Q: The target is small ribosomal subunit protein bS20 from Planctomycetota: MPNTKSAEKRLRQNHDRRAQNRIVRTILRNQIRRVRAAAAAGEHEQAEAECRIANKKLDQAKAKNIIHANKASRLKSRLQSMLKRAKQAA

The starting nanobody, numbered sequentially along its chain, is: QVQLVESGGGLVQPGGSLRLSCAASGFSISNHYMIWVRQAPGKGPEWIAYIDPEGNGYRDDSTKGRFTISRDNAKNTLYLQMTSLKPEDTALYYCARFDMREQKIEYRGPGTQVTVSS

Predicted structure:
């Protein structure tokens, strides 16, 4: 029979890690949404500022393995392309 | 030293409202991600809402818009306004400072109990 104390500790750690990861993913999603909203409103300086924040958070999440490196790179590239297109359309 | 102290919990009837407070000392809440988390007996922690350093509040969809996070930077205090309370909202509610760089809850308070029962 496995050590019940050790199993209970691992369960609590798993719950905490899942909750923290969910918070991070939500923060990233909301930050990306802010970039898109500013770009859509034609607020190009604000959109660039929000994008710098998004890129930093994507890199932090990649470093902690919350998101895969390929996903982080793809999202950063999509945001930059969107900003470029939005500025050219103005 | 960092301290977070929650208050405002208690016994309330279904459909009632409460406003929770989280008084912070040892740091300025305006520079950090601050979160509300709840934990019911026998369950894992469930985040409820967060506010970013710029003061934008966000909440988890599970609360169906019934809970609103806010802060008062002058009082260094975080709030959770809860409305339309249900028995399933019964839990220990605590605030925490969330470190986005380390992606961890850095500090948390001891919590305030919310009990929703007739």
């Amino acid at each position: 029979m496995p050590n019940t104390k050790s199993a209970e500790k691992r369960l609590r750690q798993n719950h905490d890690r899942r909750a923290q990861n969910r918070i991070v993913r939500t923060i990233l999603r909301n930050q990306i949404r802010r970039v898109r909203a500013a770009a859509a409103a034609g607020e190009h300086e604000q959109a660039e500022a929000e994008c710098r924040i998004a890129n930093k958070k994507l890199d932090q999440a990649k470093a902690k393995n919350i998101i895969h490196a390929n996903k982080a790179s793809r999202l950063k590239s999509r945001l930059q392309s969107m900003l470029k297109r939005a500025k050219q359309a103005a | 030293q960092v301290q977070l102290v929650e208050s405002g919990g208690g016994l309330v009837q279904p459909g009632g409202s409460l406003r929770l407070s989280c008084a912070a000392s040892g740091f300025s809440i305006s520079n950090h991600y601050m979160i509300w988390v709840r934990q019911a007996p026998g369950k894992g922690p469930e985040w409820i809402a967060y506010i970013d350093p710029e003061g934008n509040g966000y909440r988890d969809d599970s609360t169906k818009g019934r809970f609103t996070i806010s802060r008062d930077n002058a009082k260094n205090t975080l709030y959770l306004q809860m409305t339309s309370l249900k028995p399933e909202d019964t839990a220990l509610y605590y605030c925490a400072r969330f470190d986005m760089r380390e992606q961890k809850i850095e500090y948390r308070g001891p919590g305030t109990q919310v009990t929703v029962s007739s």

What is the site like?

A: It is mostly helical. The target's Ile23, Val24, Ile27 and Leu28 form a hydrophobic patch, bordered by polar Gln20, Asn30 and Gln60 and basic Arg34, Lys57 and Lys64. All structures and effects here come from comparing computed predictions of the interface, not from measurement.

Q: With the starting nanobody as the template, what does Y33R+F98D do?

A: Predicted binding is far weaker. In the template, Tyr33 in CDR1 rests on target Ile27 and hydrogen-bonds to Lys57, while Phe98 in CDR3 covers target Gln20, Ile23, Val24 and Ile27. The mutant cannot be placed reliably, perhaps because two charges suit this greasy patch poorly.

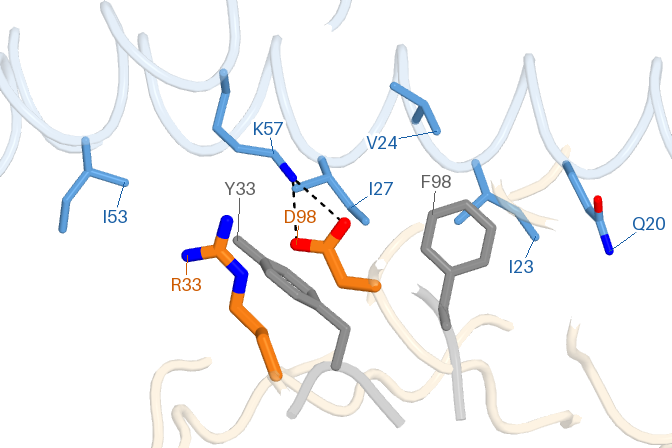
Y33R+F98D near target Ile23, Val24, Ile27 and Lys57, with old side chains gray, new ones orange and target residues blue. Only one of the repeated predictions is pictured each time, with dashes for its possible hydrogen bonds; the text counts only contacts that most of the models share.

Q: What about Y33N+E102T?

A: This pair is expected to reduce affinity greatly. It removes both the Tyr33 ring and the salt bridge from Glu102 in CDR3 to target Lys64. No dependable complex emerges, and the two losses cannot be separated.

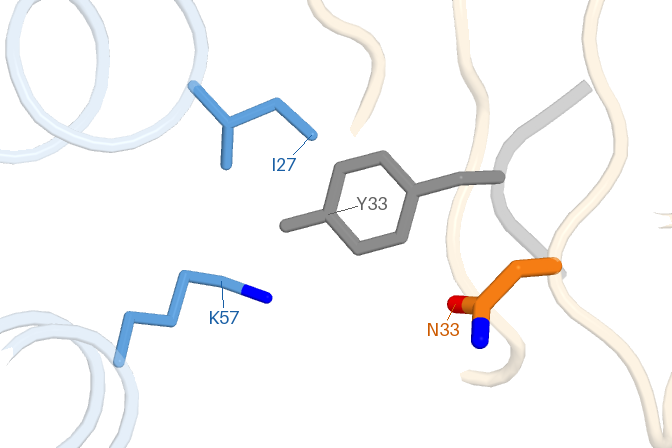
Y33N beside target Ile27 and Lys57.

Q: And M100W+I105D, both in CDR3?

A: Predicted binding is essentially unchanged, so the template stays. Trp100 keeps methionine's contacts with target Val24, Ile27 and Lys57, adding Leu28 and a hydrogen bond to Gln60. However, Asp105 loses the backbone hydrogen bond to target Gln20, and binder Gln103 loses its bond to target Gln60. Gains and losses may cancel.

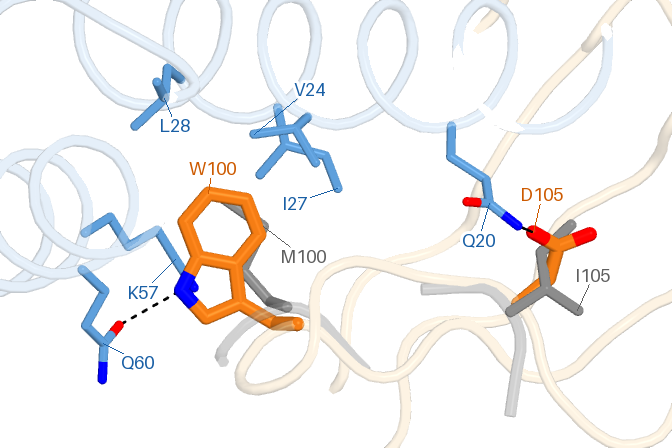
M100W+I105D with target Gln20, Val24, Leu28 and Gln60.

Q: How does Y33W+R101K fare?

A: Predicted binding is much weaker. Trp33 still meets target Ile27 but lacks tyrosine's hydrogen bond to Lys57, and binder Phe98 slips off the same isoleucine. CDR3 position 101 only grazes the target with either residue, so the bulkier ring is the likelier cause.

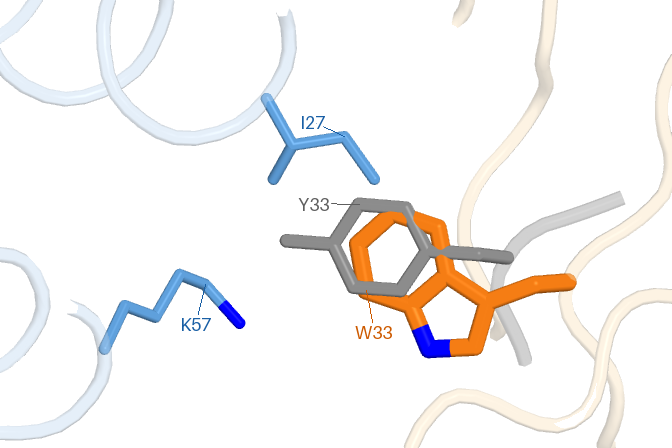
Y33W beside target Ile27 and Lys57.

Q: What happens with E54F+Y58Q in CDR2?

A: They are expected to reduce affinity. Glu54 forms a salt bridge with target Arg34, despite lying near acidic Glu50, whereas Phe54 finds no stable partner. Gln58 keeps tyrosine's contact with target Asn30 and adds a hydrogen bond, apparently too little to compensate.

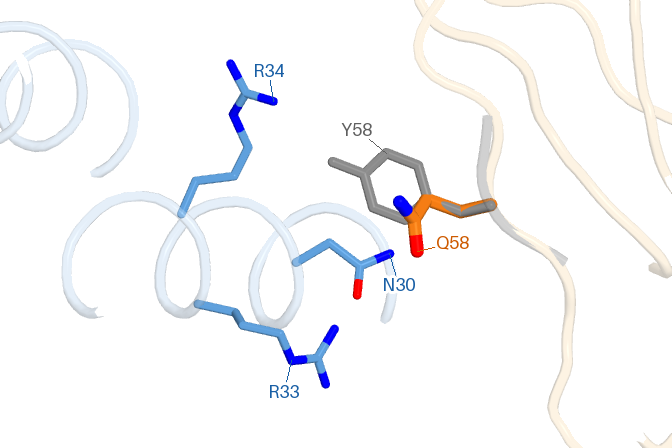
Y58Q with target Asn30, Arg33 and Arg34.

Q: And N56E+M100K?

A: Predicted binding is weaker. CDR2 position 56 merely brushes target Arg34 either way. Lys100 gives up methionine's packing against target Val24, Ile27 and Lys57, and binder Gln103 loses its hydrogen bond. A positive charge probably sits badly between hydrophobic residues and a lysine.

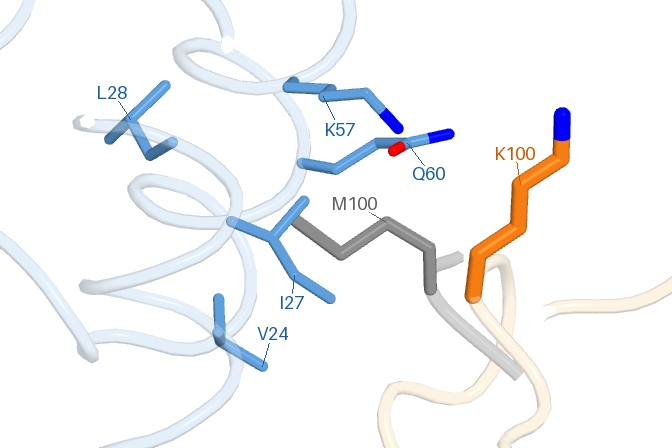
M100K with target Val24, Ile27, Lys57 and Gln60.

Q: What does Q103A+I105F do in CDR3?

A: It is expected to enhance affinity, and this mutant becomes the template. Phe105 keeps the backbone hydrogen bond and packing at target Gln20 and also reaches Ile23. Ala103 largely gives up glutamine's contacts with target Val24, Gln60 and Lys64. The added hydrophobic coverage may outweigh that loss, though neither substitution is seen alone.

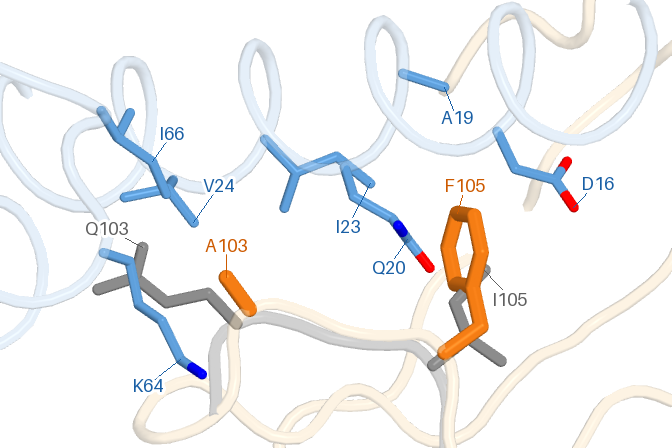
Q103A+I105F with target Gln20, Ile23, Val24 and Lys64.

Q: How about Y50L+Y58L in CDR2?

A: Predicted affinity stays about level, and the template is retained. Like the tyrosines, Leu50 lies against target Ile27 and Leu58 against target Asn30. Tyr50's hydrogen bond to that asparagine disappears, suggesting that packing matters more here than the hydroxyl.

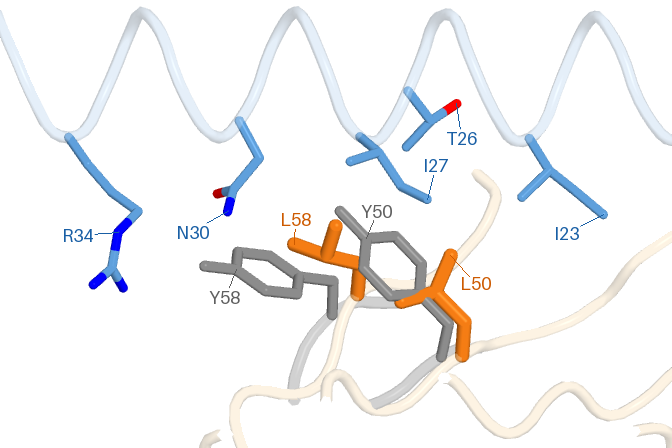
Y50L+Y58L near target Ile27 and Asn30.

Q: And Y33D+A103E?

A: A large reduction in affinity is expected. Asp33 abandons target Ile27 and Lys57, while Glu103, like alanine, only skims the surface. Binder Tyr50, Tyr58 and Phe98 each lose a contact too. New CDR2 salt bridges to target lysines seem a poor exchange for that packing.

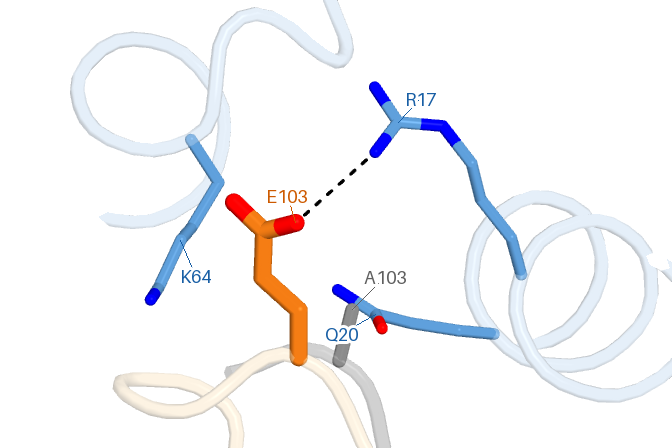
A103E near target Arg17, Gln20 and Lys64, with the old binder laid onto the new pose.

Q: What comes of Y33W+F98Q?

A: Predicted binding is far weaker. Trp33 retains target Ile27 without the bond to Lys57, and polar Gln98 makes no lasting contact where phenylalanine covered the patch. The nanobody shifts, and its framework residues Pro45 and Trp47 lose target His15 and Thr26, respectively.

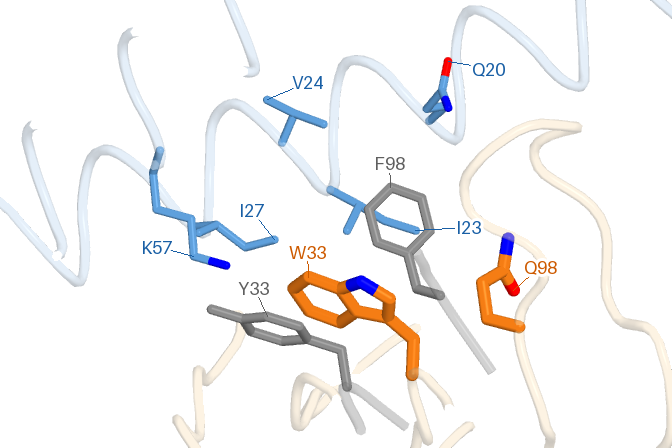
Y33W+F98Q with target Ile23, Val24, Ile27 and Lys57.

Q: What about Y33I+R101Y+K104N?

A: The mutant is expected to reduce affinity. Ile33 keeps target Ile27 but cannot hydrogen-bond to Lys57, and Tyr101 meets target Gln60 as arginine does. In CDR3, Asn104 loses lysine's packing on target Gln20, and Phe105 loses its backbone bond there, so either loop could be responsible.

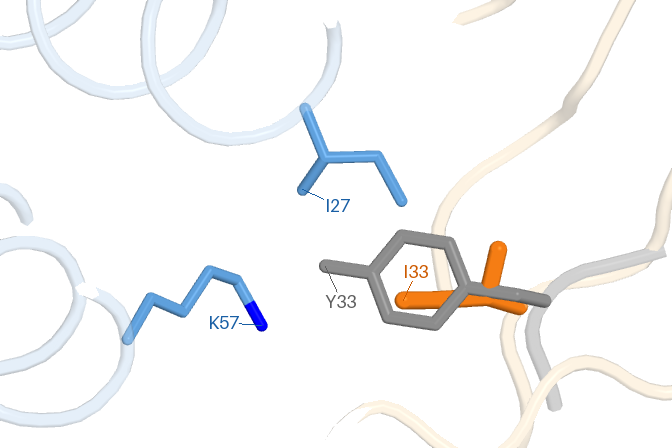
Y33I beside target Ile27 and Lys57.

Q: And A103Y+K104Y+F105T?

A: Predicted binding is much weaker. Tyr103 gains contacts with target Val24, Gln60, Ala61, Ile66 and the Lys57 backbone. But Tyr104 and Thr105 scarcely reach target Gln20, phenylalanine's contact with target Ile23 is gone, and binder Arg108 loses its salt bridge to target Asp16. Filling one spot apparently cannot repay loosening this edge.

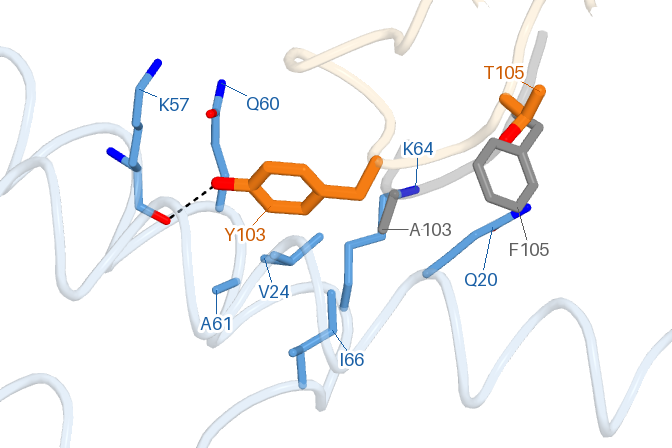
A103Y+F105T with target Gln20, Val24, Gln60 and Ile66.

Q: How does E54Q+G57R in CDR2 compare?

A: Predicted binding is stronger, making this the new template. Glu54 has no persistent contact in the preceding template, and Gln54 only brushes target Ile53. Binder position 57 engages nothing steadily with either residue. Nearby Asn56 gains a hydrogen bond to target Arg34, so the benefit may be indirect; the substituted residues' own contacts do not explain it.

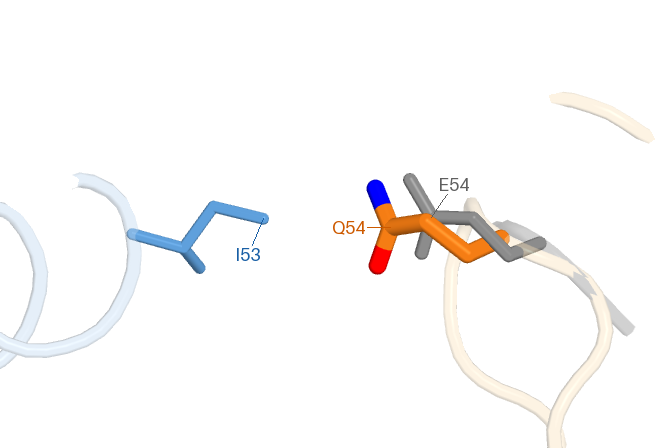
E54Q beside target Ile53.

Q: What does Y50Q+E102A do?

A: It is expected to reduce affinity sharply. Gln50 loses tyrosine's packing on target Ile27 and its bond to Asn30, while Ala102 cannot form the salt bridge to target Lys64. Both losses may matter, and the tolerated Leu50 does preserve that packing.

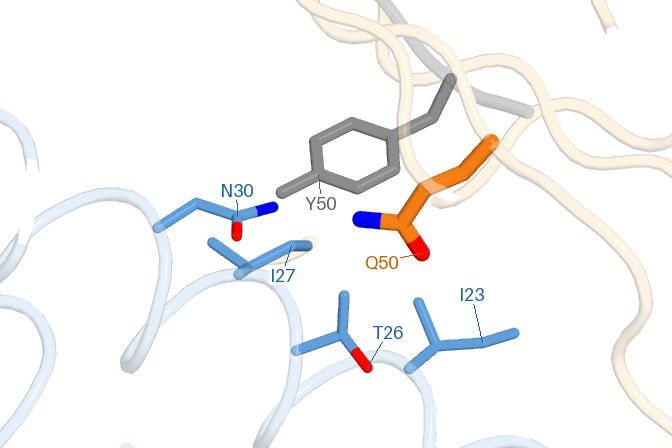
Y50Q with target Ile23, Thr26, Ile27 and Asn30.

Q: And Y33I+F98I+D99S?

A: Together they are expected to enhance affinity, and all three enter the template. Both isoleucines contact only target Ile27, less than the rings they replace, and CDR3 position 99 still has no steady partner. Meanwhile, binder Tyr50 gains target Ile23, and binder Ala103 settles against target Lys64 and Ile66. Smaller hydrophobic residues may let their neighbors seat better, although removing Asp99's charge could also contribute.

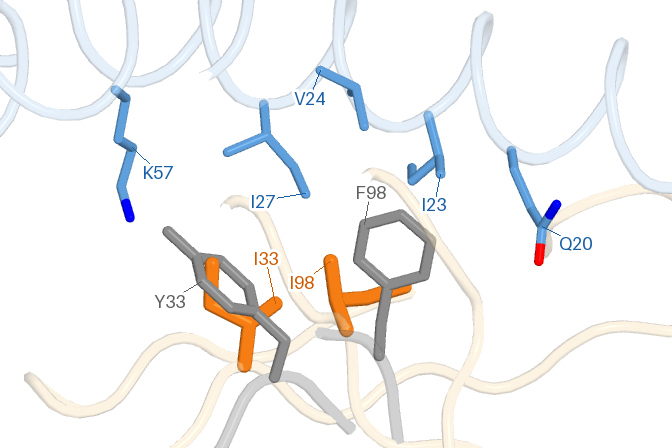
Y33I+F98I with target Ile23, Val24, Ile27 and Lys57.

Q: What is the effect of R101N+K104D?

A: Predicted binding is weaker. Asn101 engages target Gln60 and Lys64 more closely than arginine, and Asp104 trades packing on target Gln20 for a backbone hydrogen bond. However, binder Glu102 and Asp60 lose their salt bridges to target Lys64 and Arg22, and binder Ile98 leaves target Ile27, which plausibly costs more.

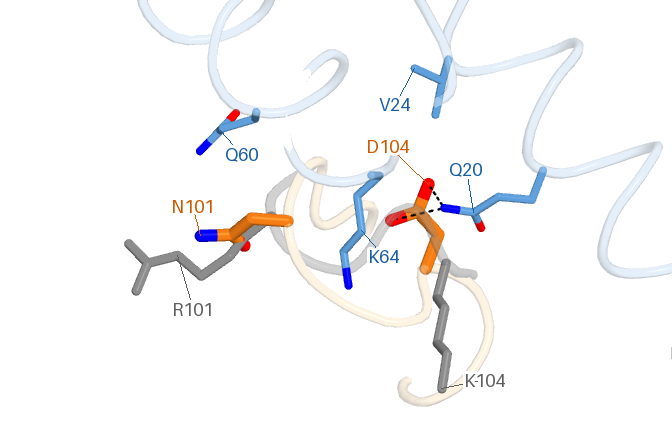
R101N+K104D with target Gln20, Gln60 and Lys64.

Q: How about N56E+Y58D?

A: These substitutions are expected to reduce affinity. Glu56 still touches target Arg34 but loses asparagine's hydrogen bond, and Asp58 replaces ring packing on target Asn30 with a hydrogen bond. Binder Asp52 gains a salt bridge to target Arg34, yet neither new acid forms one, so they may shed water for little return.

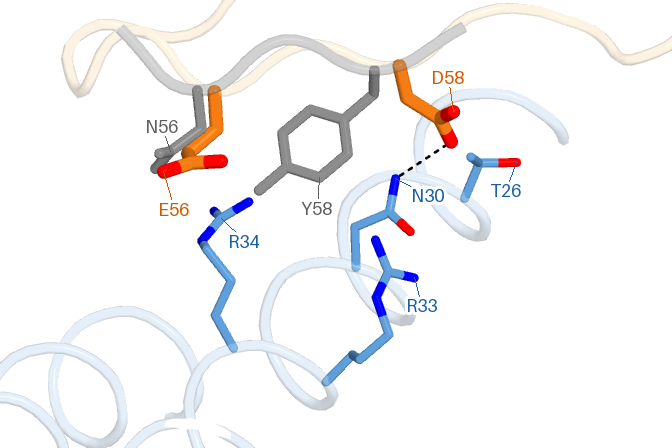
N56E+Y58D near target Asn30, Arg33 and Arg34.

Q: And I98L+M100W+K104A?

A: Predicted binding is weaker. Leu98 contacts target Val24 instead of Ile27, and Ala104 is too short to keep lysine's packing on target Gln20. Trp100 preserves methionine's contacts and adds hydrogen bonds to target Lys57 and Gln60, but binder Ala103 and Phe105 each lose a contact, suggesting a less snug CDR3.

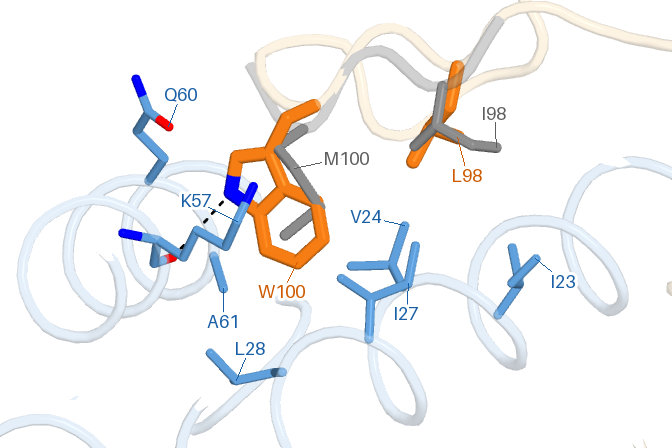
I98L+M100W with target Val24, Ile27, Lys57 and Gln60.

Q: Which mutant ranks highest overall?

A: The one carrying Y33I+E54Q+G57R+F98I+D99S+Q103A+I105F, with a confidently modelled interface and far stronger predicted binding than the start. Its sequence is: QVQLVESGGGLVQPGGSLRLSCAASGFSISNHIMIWVRQAPGKGPEWIAYIDPQGNRYRDDSTKGRFTISRDNAKNTLYLQMTSLKPEDTALYYCARISMREAKFEYRGPGTQVTVSS

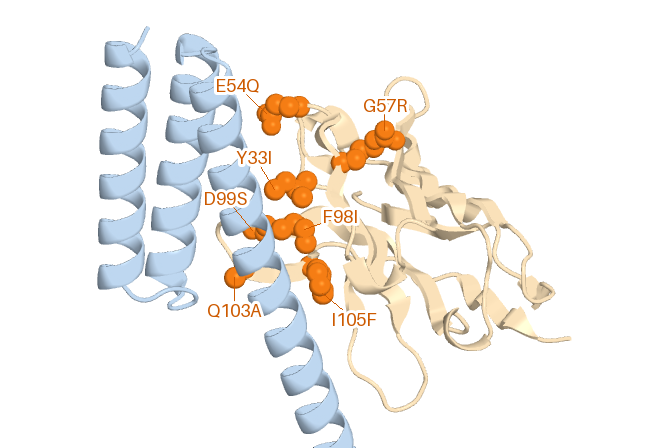
The final complex, with the target pale blue, the binder pale orange and side chains differing from the start as orange spheres.

Q: What does this target want from a binder?

A: The predictions favor a hydrophobic center, with binder Ile33, Tyr50, Ile98 and Met100 around target Ile27. Beside it, binder Phe105 covers target Ile23 and bonds through its backbone to Gln20, against which binder Lys104 also lies. Framework Pro45 and Trp47 extend the packing along the helix.

At the rim, they favor specific polar pairs: binder Glu102, Asp60 and Arg108 form salt bridges with target Lys64, Arg22 and Asp16, respectively, and binder Asn56 hydrogen-bonds to target Arg34.

They disfavor mutants with charged or small polar side chains at binder positions 33, 98 or 100, tryptophan at 33, no acid at 102, or a loosened hold on target Gln20. These preferences come from combined substitutions, and context matters: Y33I appears in mutants with both weaker and stronger predicted binding. Judge each new contact together with what its neighbors gain or lose.